The surface that this antibody Fv covered on the bacterial large ribosomal subunit protein uL24 was made of strands and their neighbouring loops. It was largely polar, with valine, proline, leucine and isoleucine side chains offering hydrophobic footholds. All structures and binding outcomes described here were computed, and none was measured in an experiment.

Target: MALHVKKGDTVQIIAGDHKGQSGKVLHVYPDKNMVVVQGQNLVKKHVRPSRRNPQGGRISIEQPIHISKVLPVSPKSSKGTRVRYSQGPDGSKKRVTVDGAEIGTVKKAK

Starting Fv: VH: QVQLVQSGAEVKKPGASVKVSCKASGYTFTTYKIHWVRQAPGQGLEYMGWINPRNGITNYAQKFQGRVTMTRDTSISTVYMEVRRLRSDDTAVYYCATQRGLIFVWGQGTLVTVSS VL: DIVMTQSPSSLSASVGDRVTITCRASQNLNFVLHWYQHEPGKAPKLLIYAAKYLGGGVTSRFSGSGSGTDFTLTISTLQPEDFATYYCLQYDGLEMTFGGGTKVDIK

Backbone model:
Amino acid sequence: MALHVKKGDTVQIIAGDHKGQSGKVLHVYPDKNMVVVQGQNLVKKHVRPSRRNPQGGRISIEQPIHISKVLPVSPKSSKGTRVRYSQGPDGSKKRVTVDGAEIGTVKKAK
Amino acid sequence: QVQLVQSGAEVKKPGASVKVSCKASGYTFTTYKIHWVRQAPGQGLEYMGWINPRNGITNYAQKFQGRVTMTRDTSISTVYMEVRRLRSDDTAVYYCATQRGLIFVWGQGTLVTVSS
Amino acid sequence: DIVMTQSPSSLSASVGDRVTITCRASQNLNFVLHWYQHEPGKAPKLLIYAAKYLGGGVTSRFSGSGSGTDFTLTISTLQPEDFATYYCLQYDGLEMTFGGGTKVDIK
Repeated sequence: MALHVKKGDTVQIIAGDHKGQSGKVLHVYPDKNMVVVQGQNLVKKHVRPSRRNPQGGRISIEQPIHISKVLPVSPKSSKGTRVRYSQGPDGSKKRVTVDGAEIGTVKKAK
Repeated sequence: QVQLVQSGAEVKKPGASVKVSCKASGYTFTTYKIHWVRQAPGQGLEYMGWINPRNGITNYAQKFQGRVTMTRDTSISTVYMEVRRLRSDDTAVYYCATQRGLIFVWGQGTLVTVSS
Repeated sequence: DIVMTQSPSSLSASVGDRVTITCRASQNLNFVLHWYQHEPGKAPKLLIYAAKYLGGGVTSRFSGSGSGTDFTLTISTLQPEDFATYYCLQYDGLEMTFGGGTKVDIK
């Protein structure tokens, strides 16, 4: 299943109360159609002191967002834009925004 | 067009506090975070943190935890950034910025001078 | 934790020179690296966004290249107004991270 976002993309929120904000995709949950976007949908949680976090306390954690609410940002427009796939001349599969910007490679050529 | 206008320069003594304002226009104020960045004389740009104007949630860079407070007043589309217990090394130009897509729109800067 | 290392920290150049500034990130940024020009007392001015796209109103003597972790800003023919400090910047949705800056001085 080919989702329109992948880990590491910069995406823009296109719906809801936070429309317009952007951030990096930290994780994709393909089975649930959810993504975690850095700095977005933050909630505070109390975390007990531990070896990894000796101070504990209240920390901010990104909650998942439904993938339909985000689009990859086009470098041409600086906005969330739909993407398509195209074959590069070297056989690679590339992600291209509908306004023509290449934003990554899905498969590398061999 | 998106614009951020900051309050004027301040001169403070060590131990005092300063509160810099940043008024936004040209967009829906609650849509984007307002970030704060400073530059001390002869130094690089230093990130301070952000406030989400919609809900007042803040994120402060570790260096500024405990000394910086950011607030907002949505009725006048304004955020405030306060630095307490000022030291001479807090002398800097303070900027607010808001993101549009991949790029930022910056305020004009506010010089805060901390001297005896 | 993203660390951005800018090189050189300063340089001296003459009007008409070609200047190249580099920025190396500790993590893959893909294309999301921006270049700003900054003069003390003024707001930072966007030059290049998303590694290679000119900011609005920016002269084409500025260009950017690179992706992933290694990025380059080039000034093809240095002009008197280009003597300033240049910063690479990234924003990941949480915090901005700046390179240490490159001061371009008149030789």

Residues are numbered sequentially along each chain, with HC and LC marking the antibody's heavy and light chains. Initially, HC Leu102 rested against target Val73 and Ser78, HC Trp50 met target Leu42, and LC Phe31, Ala50 and Tyr53 gathered around target Pro75. Each round mutated the best design so far, called the template, and was compared with it.

In round 1, HC Tyr32→Val/LC Tyr53→Met/LC Gly93→Phe scored far below the template. HC Tyr32 had lain against target Gly20, LC Tyr53 against target Pro75 and Lys76, and LC Gly93 close to target Gly23 and Gln38. A phenyl ring may have been too large for the glycine's place, but the variant could not be positioned reliably, and no mutation could be singled out.

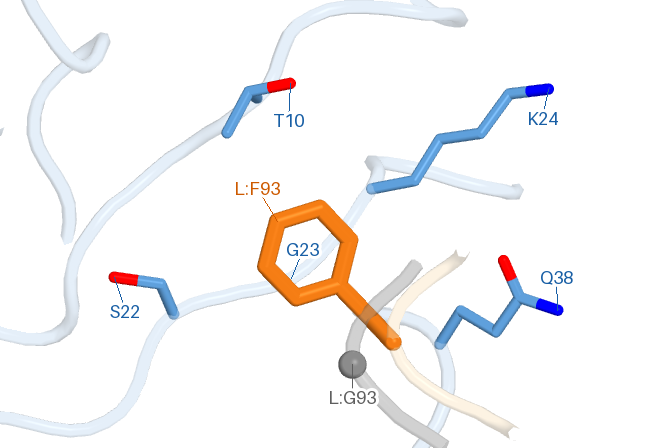
LC Gly93→Phe near target Ser22, Gly23 and Gln38, with the old side chain gray, the new one orange and target residues blue. Dashes in these pictures mark polar contacts in a single prediction; a bond that most other predictions lack is treated as absent in the text.

Round 2 tried HC Arg54→Met in CDR-H2, and predicted affinity was about the same. Methionine lay against target Asp17 as arginine had, suggesting that the positive charge contributed little despite its acidic neighbour. Arginine was retained.

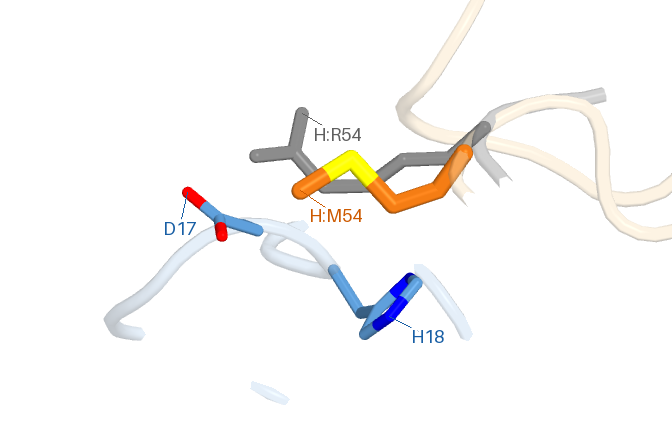
HC Arg54→Met beside target Asp17 and His18.

HC Gly101→Ser/LC Gly93→Arg, in round 3, was predicted to bind worse and was discarded. In CDR-H3, the glycine's backbone hydrogen bond to target Ser22 gave way to one from serine to the backbone of target Ser78. The arginine only grazed target Gln38. Nearby, LC Asp92 exchanged its backbone hydrogen bond with target Lys24 for a salt bridge, and LC Leu94 gained a backbone hydrogen bond to target Gln38. The new polar contacts apparently did not repay the disturbance.

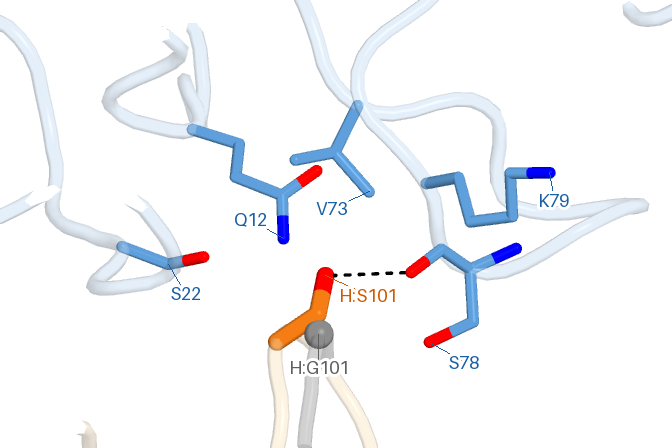
HC Gly101→Ser with target Gln12, Ser22 and Ser78.

Round 4 combined HC Lys33→Phe/Gly101→Ser/Leu102→Val, and predicted affinity was much lower. The original residues had supplied, respectively, a hydrogen bond to the backbone of target Gly39, another to target Ser22, and packing against target Val73 and Ser78. Valine may have been too short to replace leucine, although no dependable model of the complex emerged to show this.

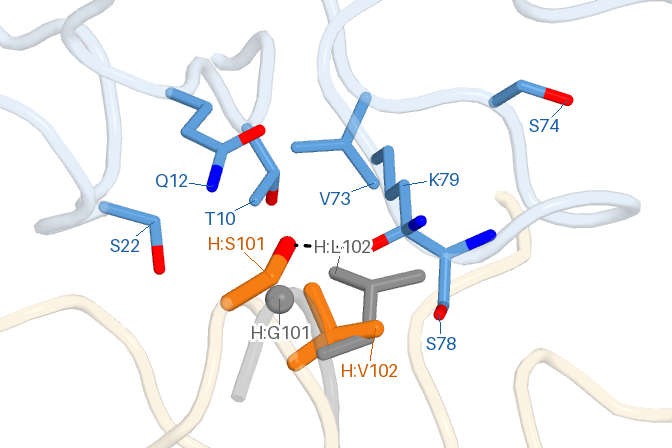
HC Gly101→Ser/Leu102→Val near target Ser22, Val73 and Ser78.

In round 5, HC Arg54→Lys scored about level with the template and was not adopted. Lysine kept the charge but made only faint contact with target Asp17. Together with the methionine result, this pointed to a tolerant position.

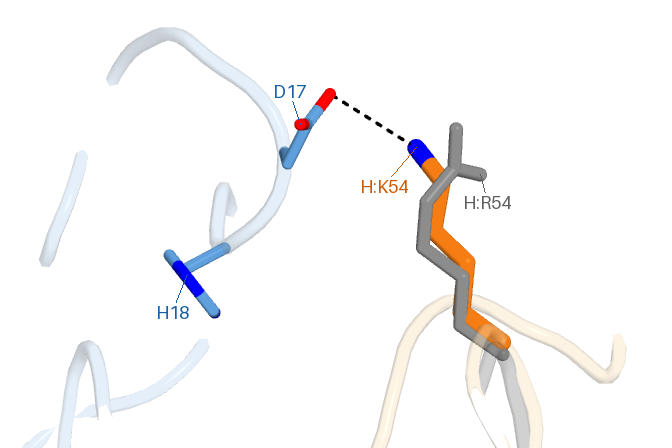
HC Arg54→Lys beside target Asp17 and His18.

Round 6, HC Ile103→Thr/LC Asn30→Ile, left predicted binding essentially unchanged. The HC position lost a marginal contact with target Ser78, while the previously unengaged LC position formed a backbone hydrogen bond to target Thr10. LC Val32 also reached that threonine, and LC Asp92 switched from packing to hydrogen bonding with target Gln38. The added contacts brought no evident benefit, and the template stood.

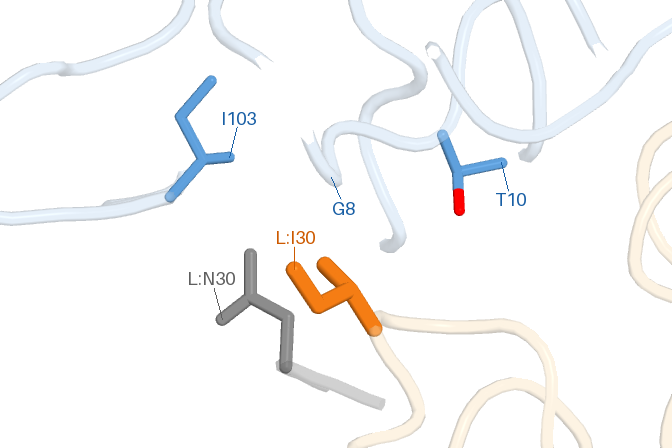
LC Asn30→Ile with target Gly8, Thr10 and Ile103.

The round 7 pair, HC Lys33→Tyr/LC Asp92→Val, was predicted to weaken binding and was dropped. Tyrosine leaned on target Gln21 and valine on target Lys24, but the hydrogen bonds to the backbones of target Gly39 and Lys24 disappeared. Packing alone seemed a poor substitute, plausibly because backbone polar groups are costly to cover without a partner.

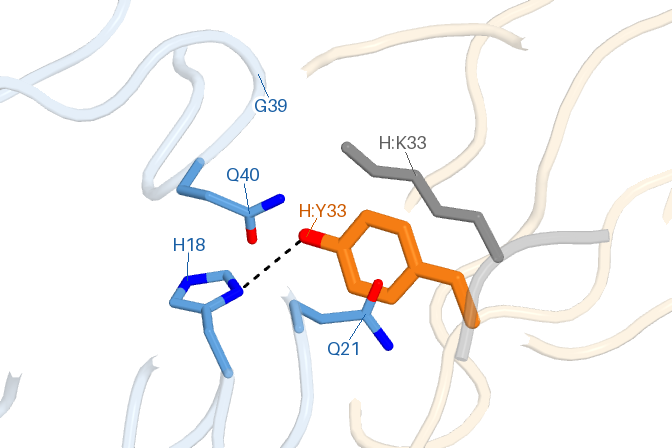
HC Lys33→Tyr near target Gln21, Gly39 and Gln40.

In round 8, HC Tyr32→Ile/LC Tyr53→Phe/LC Gly93→Leu was predicted to bind far worse. As in round 1, which altered the same positions, no trustworthy binding geometry was found. Every variant with a large residue in place of LC Gly93 had now fared poorly, consistent with limited room between CDR-L3 and the target, though each carried other mutations too.

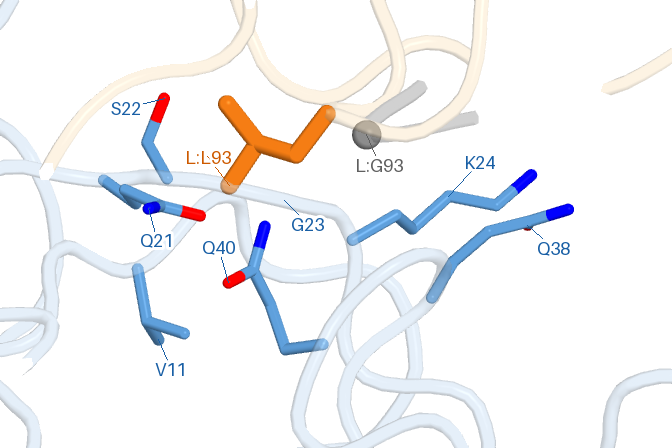
LC Gly93→Leu, overlaid on the template's pose, with target Ser22, Gly23 and Gln38.

Round 9 introduced LC Asp92→Gln, which scored above the template. This CDR-L3 residue kept its backbone-to-backbone hydrogen bond with target Lys24, while its packing shifted from target Gln38 to that lysine. The longer, neutral side chain may have fitted better along the lysine's aliphatic stem. Although HC Gln99 lost its hydrogen bond to target Ser22, the variant became the new template.

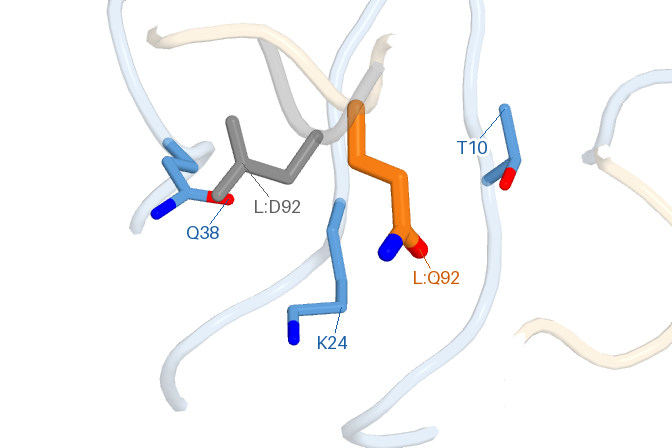
LC Asp92→Gln with target Thr10, Lys24 and Gln38.

With HC Arg100→Leu/LC Leu94→Pro in round 10, predicted affinity was lower, and neither mutation was kept. The HC position still skimmed target Ser78, and proline met target Gln38 as leucine had. Elsewhere, CDR-L3 gained hydrogen bonds to target Thr10 and Gln38, while HC Ile57 lost its packing against target Leu42. That loss, proline's rigidity or the removed charge might have mattered, but the contacts did not settle the cause.

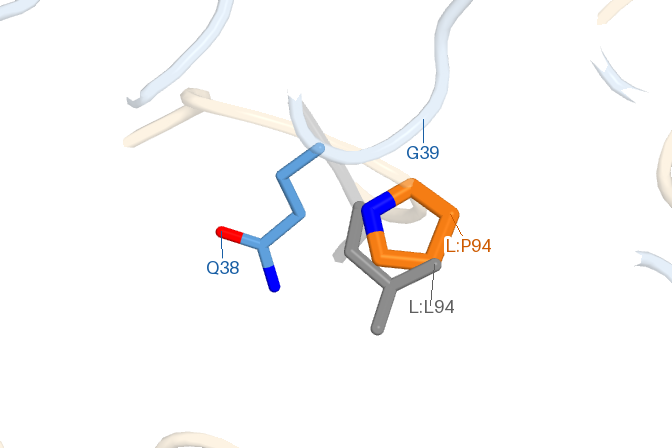
LC Leu94→Pro beside target Gln38 and Gly39.

Round 11 tested HC Lys33→Thr/HC Arg54→His/LC Phe31→Val, which scored far below the template. The lysine and arginine had hydrogen bonded to the backbones of target Gly39 and Asp17, and the phenylalanine had covered target Pro75 and Ile103. Shorter side chains may have failed to span these gaps, but the variant's placement was too uncertain to tell.

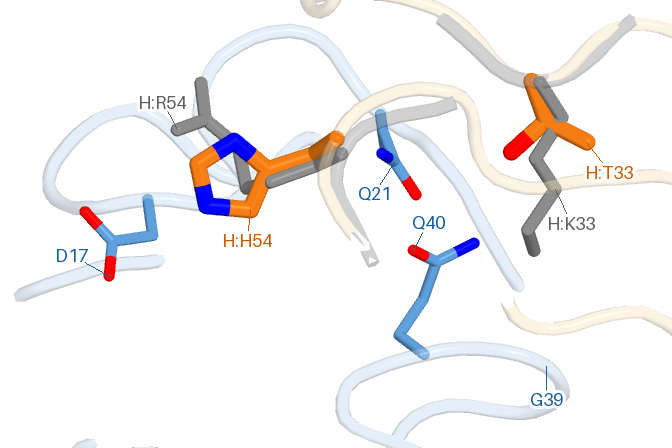
HC Lys33→Thr/Arg54→His, overlaid on the template's pose, with target Asp17, Gln21 and Gly39.

HC Asn52→Met, in round 12, made little difference to predicted affinity. Both side chains at this CDR-H2 position merely brushed target Gln21, and the template was left as it was.

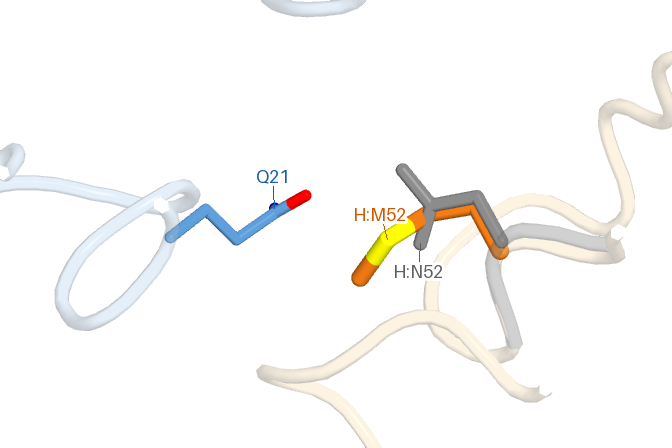
HC Asn52→Met beside target Gln21.

In round 13, HC Tyr32→Gln/Pro53→Ala was predicted to bind better and was carried forward. In CDR-H1, the tyrosine's packing against target Gly20 became light contact with target Lys19, Gly20 and Gln21. HC position 53 had no persistent target contact before or after, and HC Arg54 lost its hydrogen bond to the backbone of target Asp17. These contacts did not explain the gain; a change in loop flexibility was one possibility.

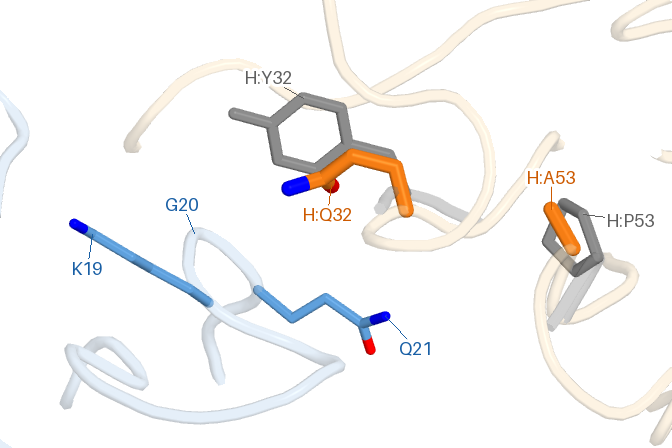
HC Tyr32→Gln/Pro53→Ala with target Lys19, Gly20 and Gln21.

Round 14 made HC Thr31→His, which scored on a par with the template and was set aside. The hydrogen bond to target Gln21 came from this residue's backbone and survived the mutation, which probably explained the indifference to its side chain.

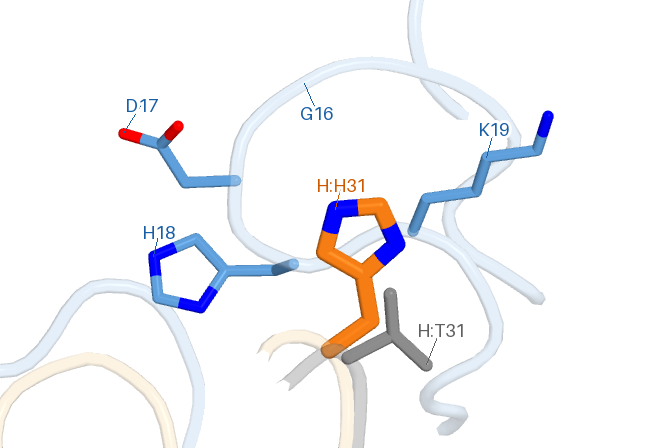
HC Thr31→His near target Asp17, His18 and Lys19.

In round 15, HC Asn52→Met/Gln99→Asn/Gly101→Val was predicted to strengthen binding and was accepted. In the template, HC Gly101 had by now only slight contact with target Gln12, Ser22 and Ser78, whereas valine nestled against target Gln12, Val73 and Ser78. Methionine settled onto target Gln21, while the shorter asparagine gave up a hydrogen bond to target Ser22 that HC Gln99 had regained. The backbone of HC Arg100 bonded to target Ser78, and HC Arg54 recovered its bond to target Asp17. Filling space beside target Val73 was a plausible explanation, especially as methionine alone had been neutral on an earlier template, but valine was never tested separately.

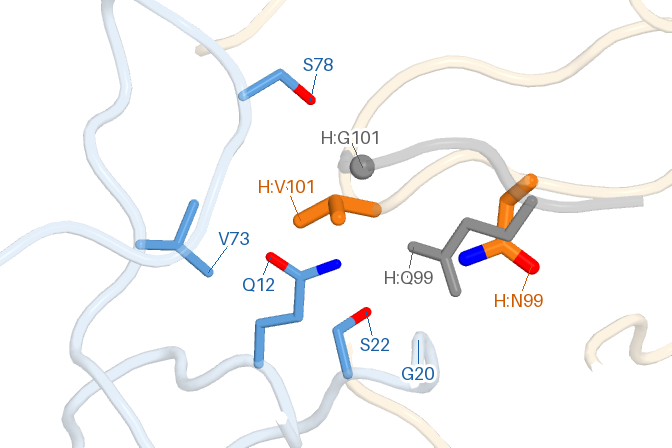
HC Gln99→Asn/Gly101→Val with target Gln12, Ser22, Val73 and Ser78.

This variant was the best overall, carrying HC Tyr32→Gln/Asn52→Met/Pro53→Ala/Gln99→Asn/Gly101→Val and LC Asp92→Gln. It was predicted to bind far better than the starting Fv, and its interface was modelled with confidence.

Final Fv: VH: QVQLVQSGAEVKKPGASVKVSCKASGYTFTTQKIHWVRQAPGQGLEYMGWIMARNGITNYAQKFQGRVTMTRDTSISTVYMEVRRLRSDDTAVYYCATNRVLIFVWGQGTLVTVSS VL: DIVMTQSPSSLSASVGDRVTITCRASQNLNFVLHWYQHEPGKAPKLLIYAAKYLGGGVTSRFSGSGSGTDFTLTISTLQPEDFATYYCLQYQGLEMTFGGGTKVDIK

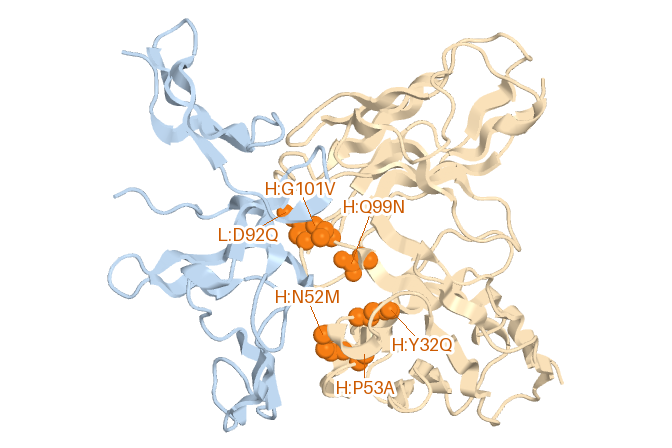
The whole final complex, with the target pale blue, the Fv pale orange and side chains that differ from the start as orange spheres.

For this target, the predictions favored aliphatic side chains at HC 101 and 102 against target Val73 and Ser78, and kept aromatic ones at LC 31 and 53 around target Pro75 and at HC 50 on target Leu42. Hydrogen bonds involving backbone framed this packing, joining HC Thr31 to target Gln21, CDR-H3 to target Ser78, LC Tyr49 to target Lys76 and LC 92 to target Lys24. Glutamine at LC 92 gave the only predicted gain traced to a single mutation, while HC 31 and 54 tolerated the single substitutions tried. The predictions disfavored designs that put bulk at LC Gly93, replaced HC Lys33, shortened HC Leu102 or LC Phe31, or paired HC Leu100 with LC Pro94, although each of these cautions rested on mutations made in combination.